Designing a minibinder against a Wolbachia tandem repeat protein

The target is the WD_0033/WD_0034 family tandem repeat-containing protein from Wolbachia, possibly just one domain of it.

Target sequence: MLNDNNLTQAQRNLHFKLKKVISNGGGISNILKVASENDLLKVLTIGYTTRFPRGGERTLTLLSLAIFKCNDECVNSILIHSQNNGTLQEIINTENIINYQDGLMYTLTSLGFAINHNKPRYINDILTKAQDSGILQDILAARNIVQYFNTSILWSML

Starting binder sequence: MSIRLRMILDFAQLFAEFNKLIFQYDKKKRKKLKKKLEKKFKALKKKYKKVDNPEDKKQFKKMAKVFEKHLKKADKFLKKLD

Folding the sequences together gives this model.
Amino acid sequence: MLNDNNLTQAQRNLHFKLKKVISNGGGISNILKVASENDLLKVLTIGYTTRFPRGGERTLTLLSLAIFKCNDECVNSILIHSQNNGTLQEIINTENIINYQDGLMYTLTSLGFAINHNKPRYINDILTKAQDSGILQDILAARNIVQYFNTSILWSML
Amino acid sequence: MSIRLRMILDFAQLFAEFNKLIFQYDKKKRKKLKKKLEKKFKALKKKYKKVDNPEDKKQFKKMAKVFEKHLKKADKFLKKLD
């Protein structure tokens, strides 16, 4: 379920197409080439909510979905595209939410998501692209949140 | 990979362990995780003690200070649960 009522039908269709290909282990470079820049920015900065039968839910960006699915080509394609369009900071820093049934909730950037899921290759890919783009300190300073019921802890690498 | 990125990646692994610590409800397991995390942090400080580049030294000091601050906040939070 998309977390936004502001999307056009074209943007919804684009998001669904990207999500399906990423989840199936496919490549998205051809889709990224032909889609409008405005549509892609919107689609890459929203989350999609998946609910689990046992309770709990996860709201992920397409970048974090690619990380979760270990889809190397898609992670690389999104990072390169975002770098080339100057949107890398916004896409990496868009929130990912993991809400567990036991009252534990994470709100993470894509870097925080890669750290939390112990994905050192994708941590390195994000950091390398952020350094090349001159936004490394901004990515490191972005805050992540861990909540347990009414208490929260914020963390960032800077 | 540059020494700066290696240093940052090592800190990222510390934060992965930090995240395991802050949602561990078992007091004994939490204490064990905290000891492990502190040992890793000490080892990381030793690994990068001889960095010559002034900007890399500054980066390390800033990240280490931030990590220590987060550890202190987490320790206070976890003591309230006990």
């Amino acid at each position: 379920m998309l977390n936004d009522n502001n999307l056009t039908q074209a943007q919804r269709n684009l998001h669904f197409k990207l999500k399906k290909v990423i989840s199936n282990g496919g490549g998205i470079s051809n889709i990224l080439k032909v889609a409008s820049e405005n549509d892609l920015l919107k689609v890459l900065t929203i989350g999609y909510t998946t609910r689990f039968p046992r309770g709990g839910e996860r709201t992920l960006t397409l970048l974090s979905l690619a990380i979760f699915k270990c889809n190397d080509e898609c992670v690389n394609s999104i990072l390169i595209h975002s770098q080339n369009n100057g949107t890398l900071q916004e896409i990496i820093n868009t929130e990912n939410i993991i809400n567990y049934q036991d009252g534990l909730m994470y709100t993470l950037t894509s870097l925080g998501f890669a750290i939390n899921h112990n994905k050192p290759r994708y941590i390195n890919d994000i950091l390398t692209k952020a350094q090349d783009s001159g936004i490394l300190q901004d990515i490191l300073a972005a805050r992540n949140i861990v909540q347990y019921f009414n208490t929260s802890i914020l963390w960032s690498m800077l | 990979m540059s020494i700066r990125l290696r240093m940052i990646l090592d800190f990222a692994q510390l934060f992965a362990e930090f995240n395991k610590l802050i949602f561990q409800y078992d007091k004994k397991k939490r204490k064990k995780l905290k000891k492990k995390l502190e040992k890793k942090f000490k080892a990381l400080k030793k690994k990068y003690k001889k960095v010559d580049n002034p900007e890399d030294k500054k980066q390390f000091k800033k990240m280490a200070k931030v990590f220590e601050k987060h550890l202190k906040k987490a320790d206070k939070f976890l003591k309230k649960l006990d």

Nothing here is measured in a lab: the structures are predicted, and each effect is judged by a computed score.

Trial 1. The first swap is Ile22Thr in the binder's first helix, where isoleucine rests against the target's strand residues Val146 and Ile153. Predicted affinity holds about level with the start, which remains the running best. Threonine keeps Val146, lets go of Ile153 and hydrogen bonds to target Tyr106, so a polar contact may be making up for a hydrophobic one.

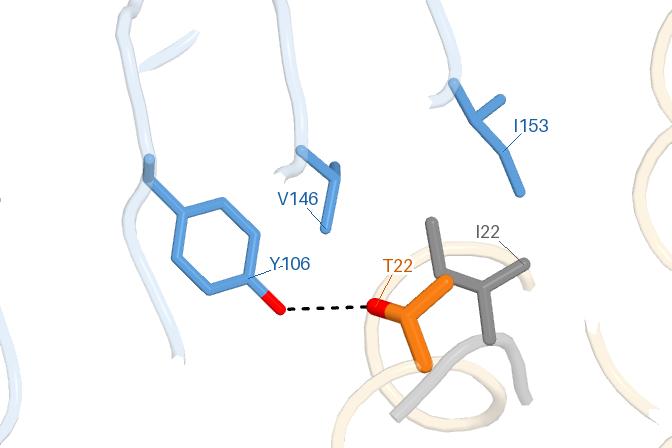
Ile22Thr, with the old side chain in gray, the new one in orange and target Tyr106, Val146 and Ile153 in blue. Dashes in these pictures mark polar contacts in a single prediction; a bond that most other predictions lack is treated as absent in the text.

Trial 2. Gln13Tyr, Phe15Arg, Ala16Leu and Tyr25Phe go in together. On the target, Gln13 grazes Pro120, Phe15 covers Trp155, Ser156 and Met157, Ala16 meets Ile115, and Tyr25 lies against Tyr148. Predicted affinity falls, and the set is dropped. Tyr13 settles on Pro120, Arg15 reaches Ile115, Trp155 and the Ser156 backbone, Leu16 shifts to target Asn118, and Phe25 finds no lasting partner. Binder Ala12 and Asn19 also lose packing. Putting a charge in the largely hydrophobic site around position 15 is a plausible cost, though no swap is isolated.

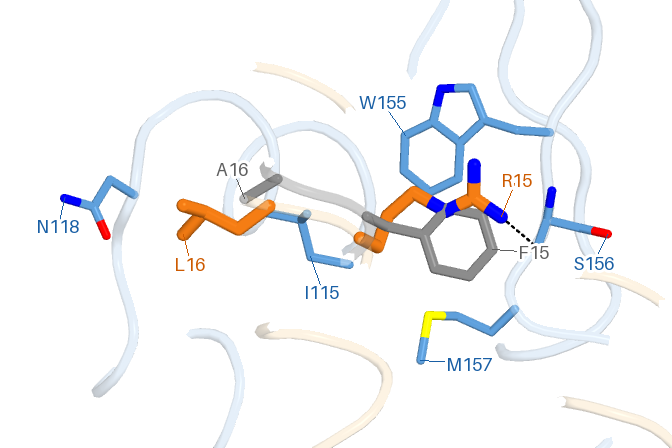
Phe15Arg and Ala16Leu among target Ile115, Asn118, Trp155, Ser156 and Met157.

Trial 3. This set is Asn19Val, Ile22Phe, Lys62His and Phe77Leu. Asn19 hydrogen bonds to target Trp155 and Ile22 touches Val146 and Ile153; from the binder's third helix, Lys62 meets target Leu158 and Phe77 meets Thr151 and Ile153. By the score, the result is comparable to the running best and does not replace it. Val19 lies against target Asn116 and Trp155, Phe22 and Leu77 keep the old partners, and His62 disengages. The target's strands seem to accept hydrophobic side chains of different sizes.

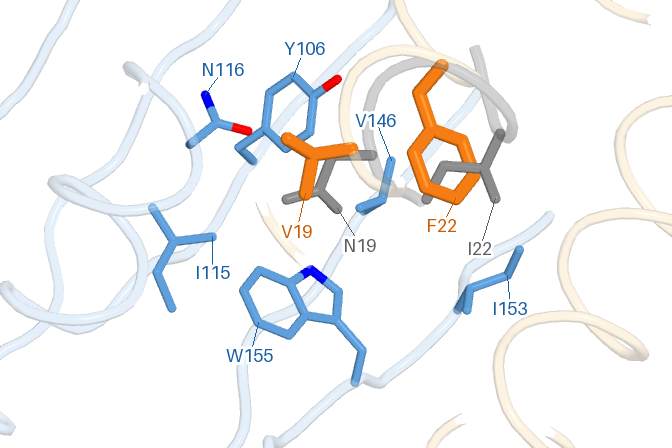
Asn19Val and Ile22Phe near target Asn116, Val146, Ile153 and Trp155.

Trial 4. Gln13Met replaces the first-helix glutamine that only brushes target Pro120. Predicted affinity rises, and this becomes the running best. Methionine makes fuller contact with Pro120, while binder Phe23 gains target Tyr100 and binder His70 loses its hydrogen bond to the target's Leu154 backbone. A flexible, nonpolar side chain probably suits the proline ring better than an amide does. Tyrosine reaches the same ring in trial 2, where its companions may mask any benefit.

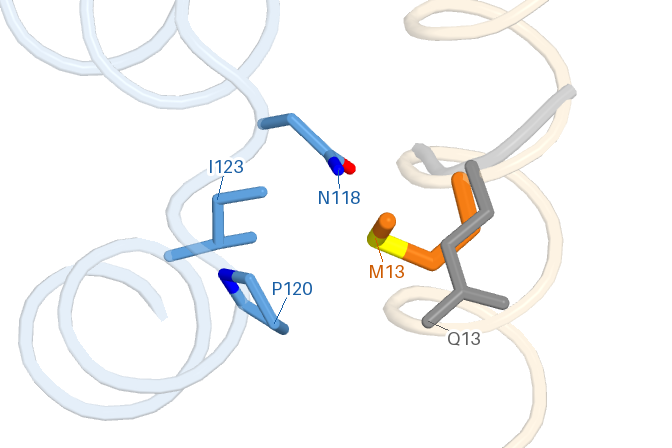
Gln13Met beside target Asn118, Pro120 and Ile123.

Trial 5. With Met13 in place, Asn19Leu removes an amide that now hydrogen bonds to target Asn116 and leans on Trp155. There is no real change in predicted affinity, so asparagine stays. Leucine touches target Ile115, Asn116 and Trp155, but binder Phe18 comes off Trp155. The added packing may simply cancel what is lost.

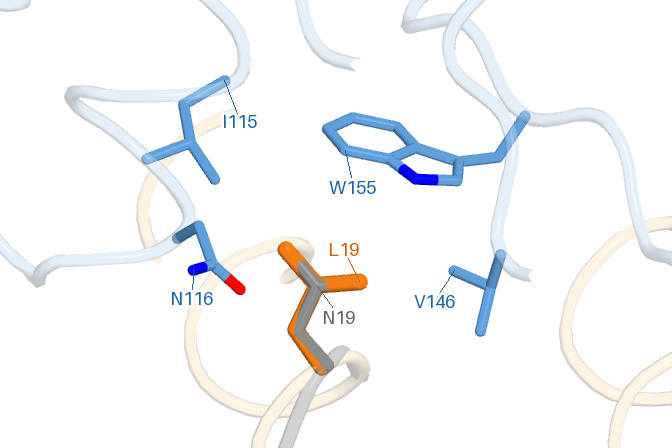
Asn19Leu with target Ile115, Asn116, Val146 and Trp155.

Trial 6. Next come Ile8Ala, Phe15Tyr, Ala16His and Tyr25Arg. Ile8 sits among target Leu127, Leu136 and Leu140, Phe15 on Trp155 and Met157, and Ala16 on Ile115, while Tyr25, in a binder loop, skims target Leu104 and Tyr148. The design is superior by the score, and all four swaps join Met13 in the running best. Tyr15 keeps its packing and hydrogen bonds to the target's Ser156 backbone. His16 bonds to the Ile115 backbone and touches target Asn118, Arg25 forms a salt bridge with target Asp102, and Ala8 still meets Leu127 and Leu140. Elsewhere, binder Ser2 gains a hydrogen bond to target Gln131, and Met13 leaves Pro120. The gain plausibly comes from adding polar contacts while keeping most hydrophobic ones, but no single swap can claim it.

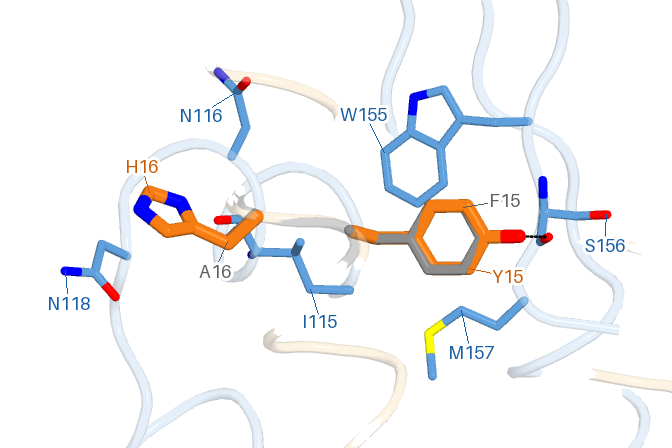
Phe15Tyr and Ala16His near target Ile115, Asn118, Trp155, Ser156 and Met157.

Trial 7. Leu9Met, Phe11Tyr, Ala12Val and Lys73Met are combined. Leu9 lies along the target helix at Ile123, Asn124 and Leu127, and Ala12 fits against Ile115 and Met157. Phe11 and Lys73 only just reach target Met157 and Ile153, respectively. Predicted affinity falls sharply, and the running best stands. Met9 and Tyr11 keep the old contacts, Val12 adds Ile123, and Met73 closes on Ile153. However, binder Asn19 loses both its hydrogen bond and its packing with target Trp155, and binder Ile22 loses Ile153. One reading is that branched valine needs more room than position 12 offers and displaces the helix, although the grouped swaps leave this unproven.

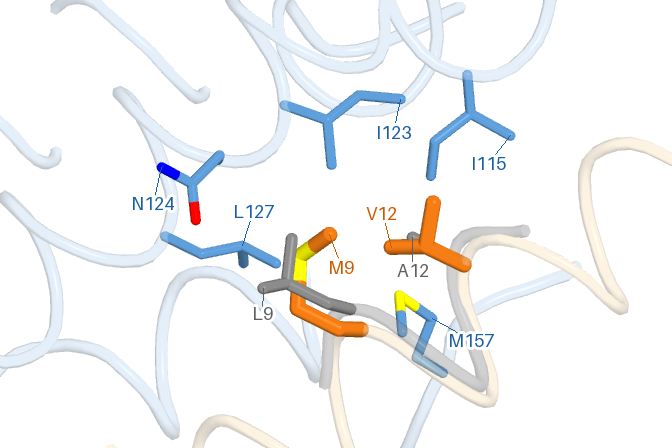
Ala12Val and Leu9Met against target Ile115, Ile123, Asn124, Leu127 and Met157.

Trial 8. Glu55Ala trims a third-helix glutamate that has no consistent contact with the target. Predicted affinity is essentially unchanged, and the swap is not kept. Alanine finds no partner either, as expected for a position outside the interface.

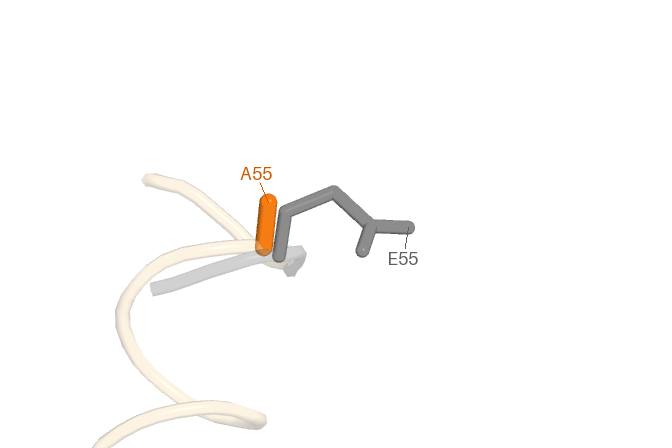
Glu55Ala, with no target residue near enough to draw.

Trial 9. Val66Thr puts a hydroxyl on a third-helix side chain that touches target Leu158. The score puts it on a par with the running best, which keeps valine. Threonine holds the same contact, probably because the two residues have nearly the same branched shape.

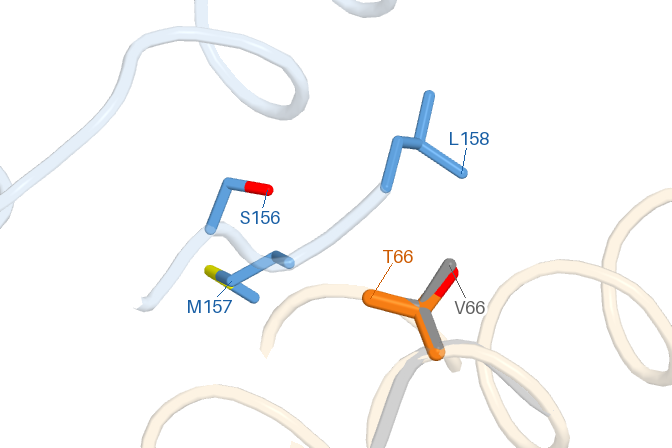
Val66Thr next to target Ser156, Met157 and Leu158.

Trial 10. Ile22Thr returns, now on a running best in which Ile22 contacts target Ile153. Once more predicted affinity stays level, and isoleucine is retained. Threonine hydrogen bonds to target Tyr106 and touches Val146, while the backbone of binder Phe23 bonds to Tyr106 and binder Asn19 to target Asn116. These extra hydrogen bonds may bring little because the groups involved must first give up their bonds to water.

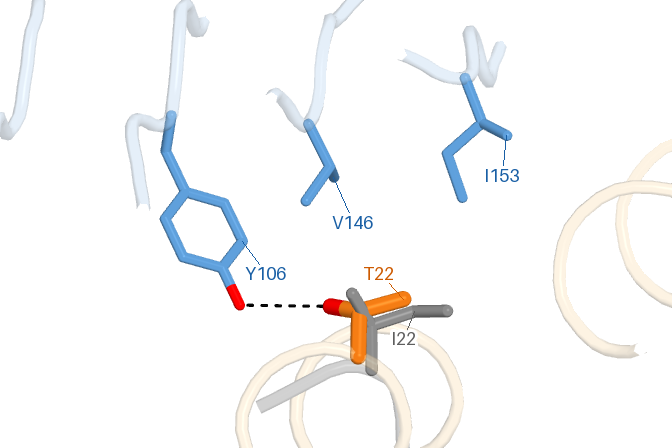
Ile22Thr with target Tyr106, Val146 and Ile153.

Trial 11. Arg4Ala, Leu5Ala, Leu9Glu and Phe11Asp alter the beginning of the first helix. Both leucines lie against target Leu127, with Leu5 also on Thr128 and Leu9 on Ile123 and Asn124. Arg4 lightly brushes target Gln131, Leu136 and Gln137, as Phe11 does Met157. This variant is inferior by the score and is discarded. The alanines hardly reach the target, Glu9 keeps only Asn124, now with a hydrogen bond, and Asp11 presses on Met157. The links from binder Ser2 to Gln131, Arg25 to Asp102 and Met63 to Met157 disappear too. Stripping several hydrophobic side chains at once is the likely problem, though the blame cannot be divided.

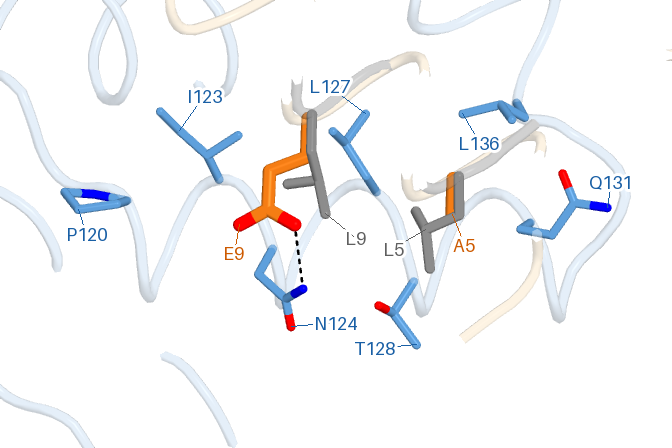
Leu9Glu and Leu5Ala facing target Ile123, Asn124, Leu127, Thr128 and Gln131.

Trial 12. Phe23Lys exchanges a ring that nestles among target Tyr100, Leu104 and Tyr106 for a long, charged side chain. Predicted affinity scarcely moves, and phenylalanine remains. Lysine still lies on Tyr106 and hydrogen bonds to target Asn116, which may offset the smaller hydrophobic footprint.

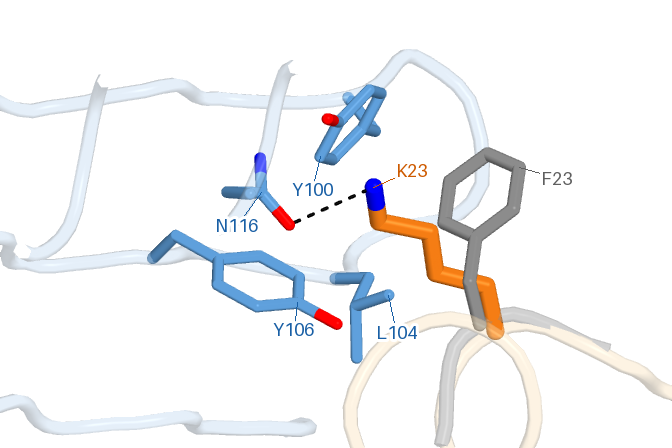
Phe23Lys among target Tyr100, Leu104, Tyr106 and Asn116.

Trial 13. Leu9Asp places a short acid where leucine contacts target Ile123, Asn124 and Leu127. By the score it roughly ties with the running best, so Leu9 stays. Aspartate gives up the packing and hydrogen bonds to Asn124. An acid is evidently tolerated here, which suggests that the fall in trial 11 owes more to the other swaps, or to the combination, than to Leu9Glu alone.

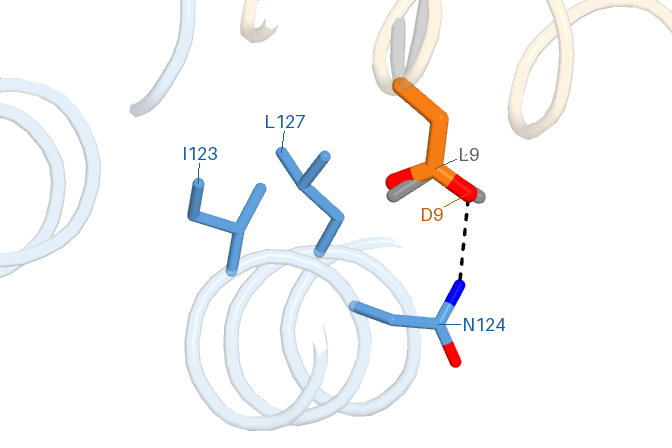
Leu9Asp beside target Ile123, Asn124 and Leu127.

Trial 14. Phe11His changes a first-helix ring that makes only glancing contact with target Met157. Predicted affinity holds steady, and the running best is unaltered. Histidine's contact is just as faint, so this position probably contributes little.

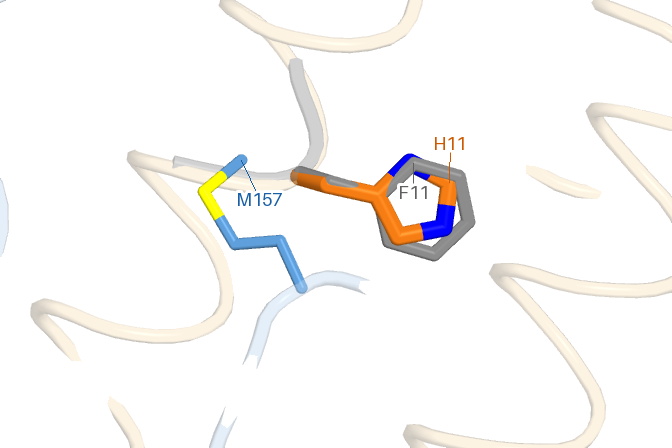
Phe11His near target Met157.

Trial 15. Lys62Asp reverses the charge of a third-helix residue that rests on target Leu158. The design is neither superior nor inferior by the score, and lysine is kept. The shorter aspartate nearly loses Leu158, while binder Tyr15 gains packing with target Ser156 and binder Met63 with target Leu140. As with histidine in trial 3, the lysine contact looks dispensable.

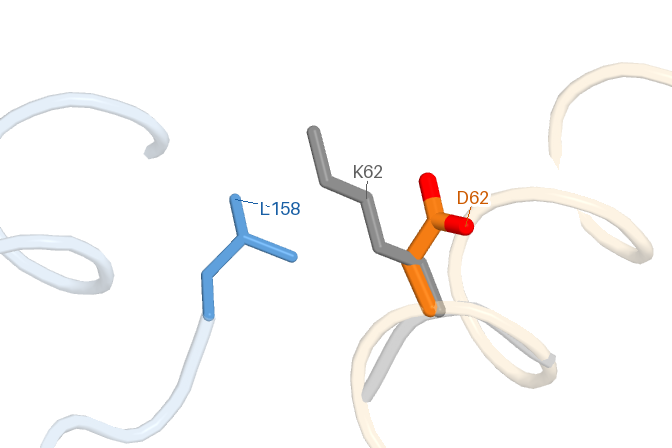
Lys62Asp next to target Leu158.

Trial 16. Leu5Met lengthens the binder side chain that lies on target Leu127 and Thr128. Predicted affinity comes out about the same, leaving leucine in place. Methionine keeps both partners and extends to target Gln131, so either hydrophobic residue seems able to cover this part of the helix.

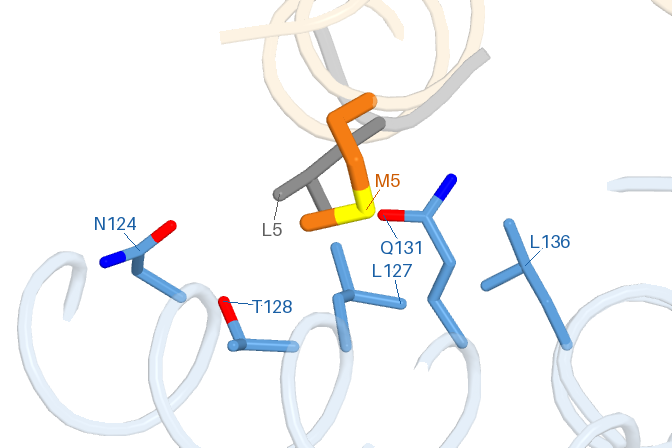
Leu5Met with target Asn124, Leu127, Thr128, Gln131 and Leu136.

Trial 17. The swaps here are Leu9Met, His16Glu, Phe23Met and Lys73Asn. Leu9 contacts target Ile123, Asn124 and Leu127, and His16 bonds to the Ile115 backbone while touching Ile115 and Asn118. Phe23 meets target Tyr100, Leu104 and Tyr106, and Lys73 skims Ile153. The set is about even with the running best by the score and is not adopted. Met9 keeps leucine's partners, Glu16 retains only Asn118, Met23 only Tyr106, and Asn73 settles on Ile153. Binder Met13 also returns to target Pro120, perhaps offsetting the losses. That Met9 is accommodated here makes it a less likely cause of the large fall in trial 7.

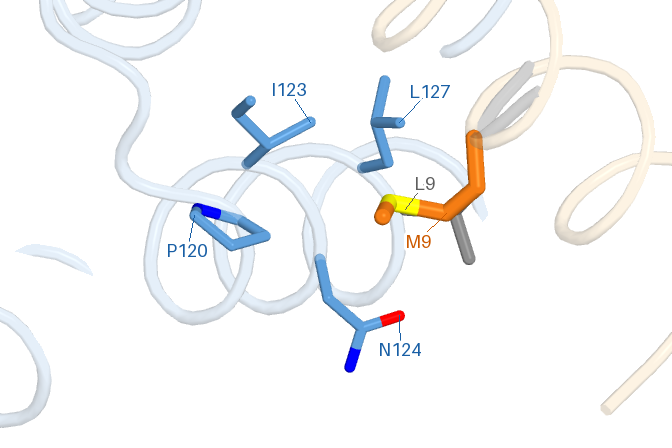
Leu9Met alongside target Pro120, Ile123, Asn124 and Leu127.

Trial 18. Leu81Met sits at the end of the third helix, where leucine touches target Tyr148. No clear shift in predicted affinity follows, and leucine stays. Methionine holds Tyr148 and adds target Leu104, but extra contact at this edge of the interface appears to be worth little.

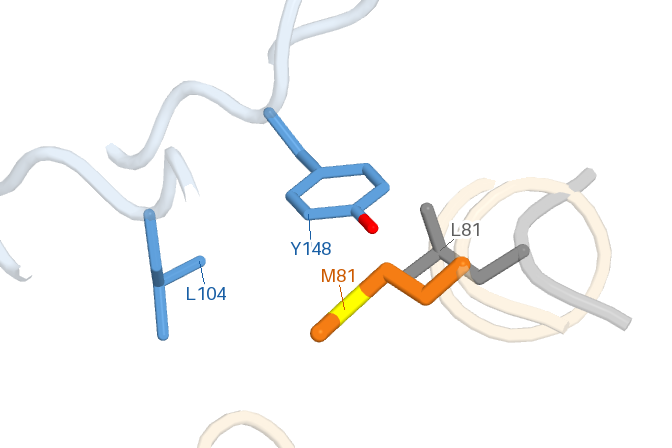
Leu81Met near target Leu104 and Tyr148.

Trial 19. Leu81Glu replaces that same leucine on target Tyr148 with an acid. Predicted affinity is again about level, and the running best stands. Glutamate still lies against Tyr148, presumably through its methylene groups, while binder Arg25 loses its salt bridge to target Asp102. That bridge therefore seems not to be essential.

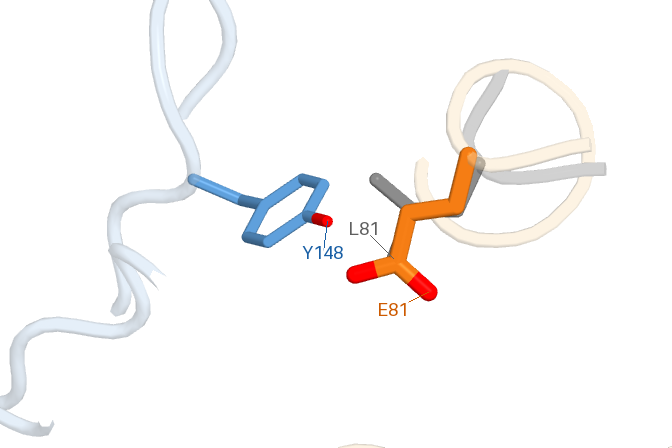
Leu81Glu beside target Tyr148.

The best design overall is the one from trial 6, carrying Ile8Ala, Gln13Met, Phe15Tyr, Ala16His and Tyr25Arg. It is superior to the start by the score, and its interface is predicted with confidence.

Final binder sequence: MSIRLRMALDFAMLYHEFNKLIFQRDKKKRKKLKKKLEKKFKALKKKYKKVDNPEDKKQFKKMAKVFEKHLKKADKFLKKLD

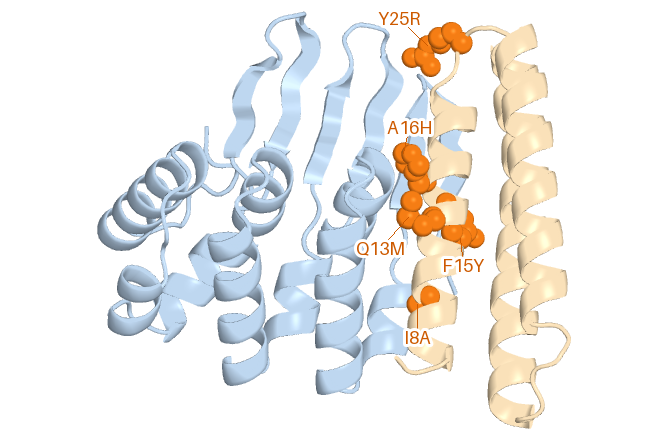
The whole final complex, with the target in pale blue, the binder in pale orange and the side chains that differ from the start as orange spheres.

The predictions favor a binder whose first helix lays a mostly hydrophobic face across target Leu127, Ile115, Met157 and Trp155. On the binder, that means leucine or methionine at 5, alanine at 12, and an aromatic ring at 15, with Phe18 and Asn19 beside target Trp155. Methionine at 13 is the only swap that raises predicted affinity alone, although its contact with target Pro120 does not persist in the final model. Ala8, Tyr15, His16 and Arg25 are favored as a group, which adds hydrogen bonds to the target's backbone and a salt bridge. From the third helix, Met63 and Val66 cover target Leu158, Phe77 lies on the strands around target Ile153, and His70, never varied, bonds to the backbone on either side of target Trp155.

Binder positions 9, 11, 19, 22, 23, 55, 62, 66 and 81 each tolerate a single swap of quite different polarity, and trading packing for a hydrogen bond at 9, 22 or 23 brings no predicted gain. The things to avoid are inferred from grouped swaps, so they are less certain: more bulk at 12, a charge in place of the ring at 15, and the removal of several hydrophobic side chains at once from the beginning of the first helix.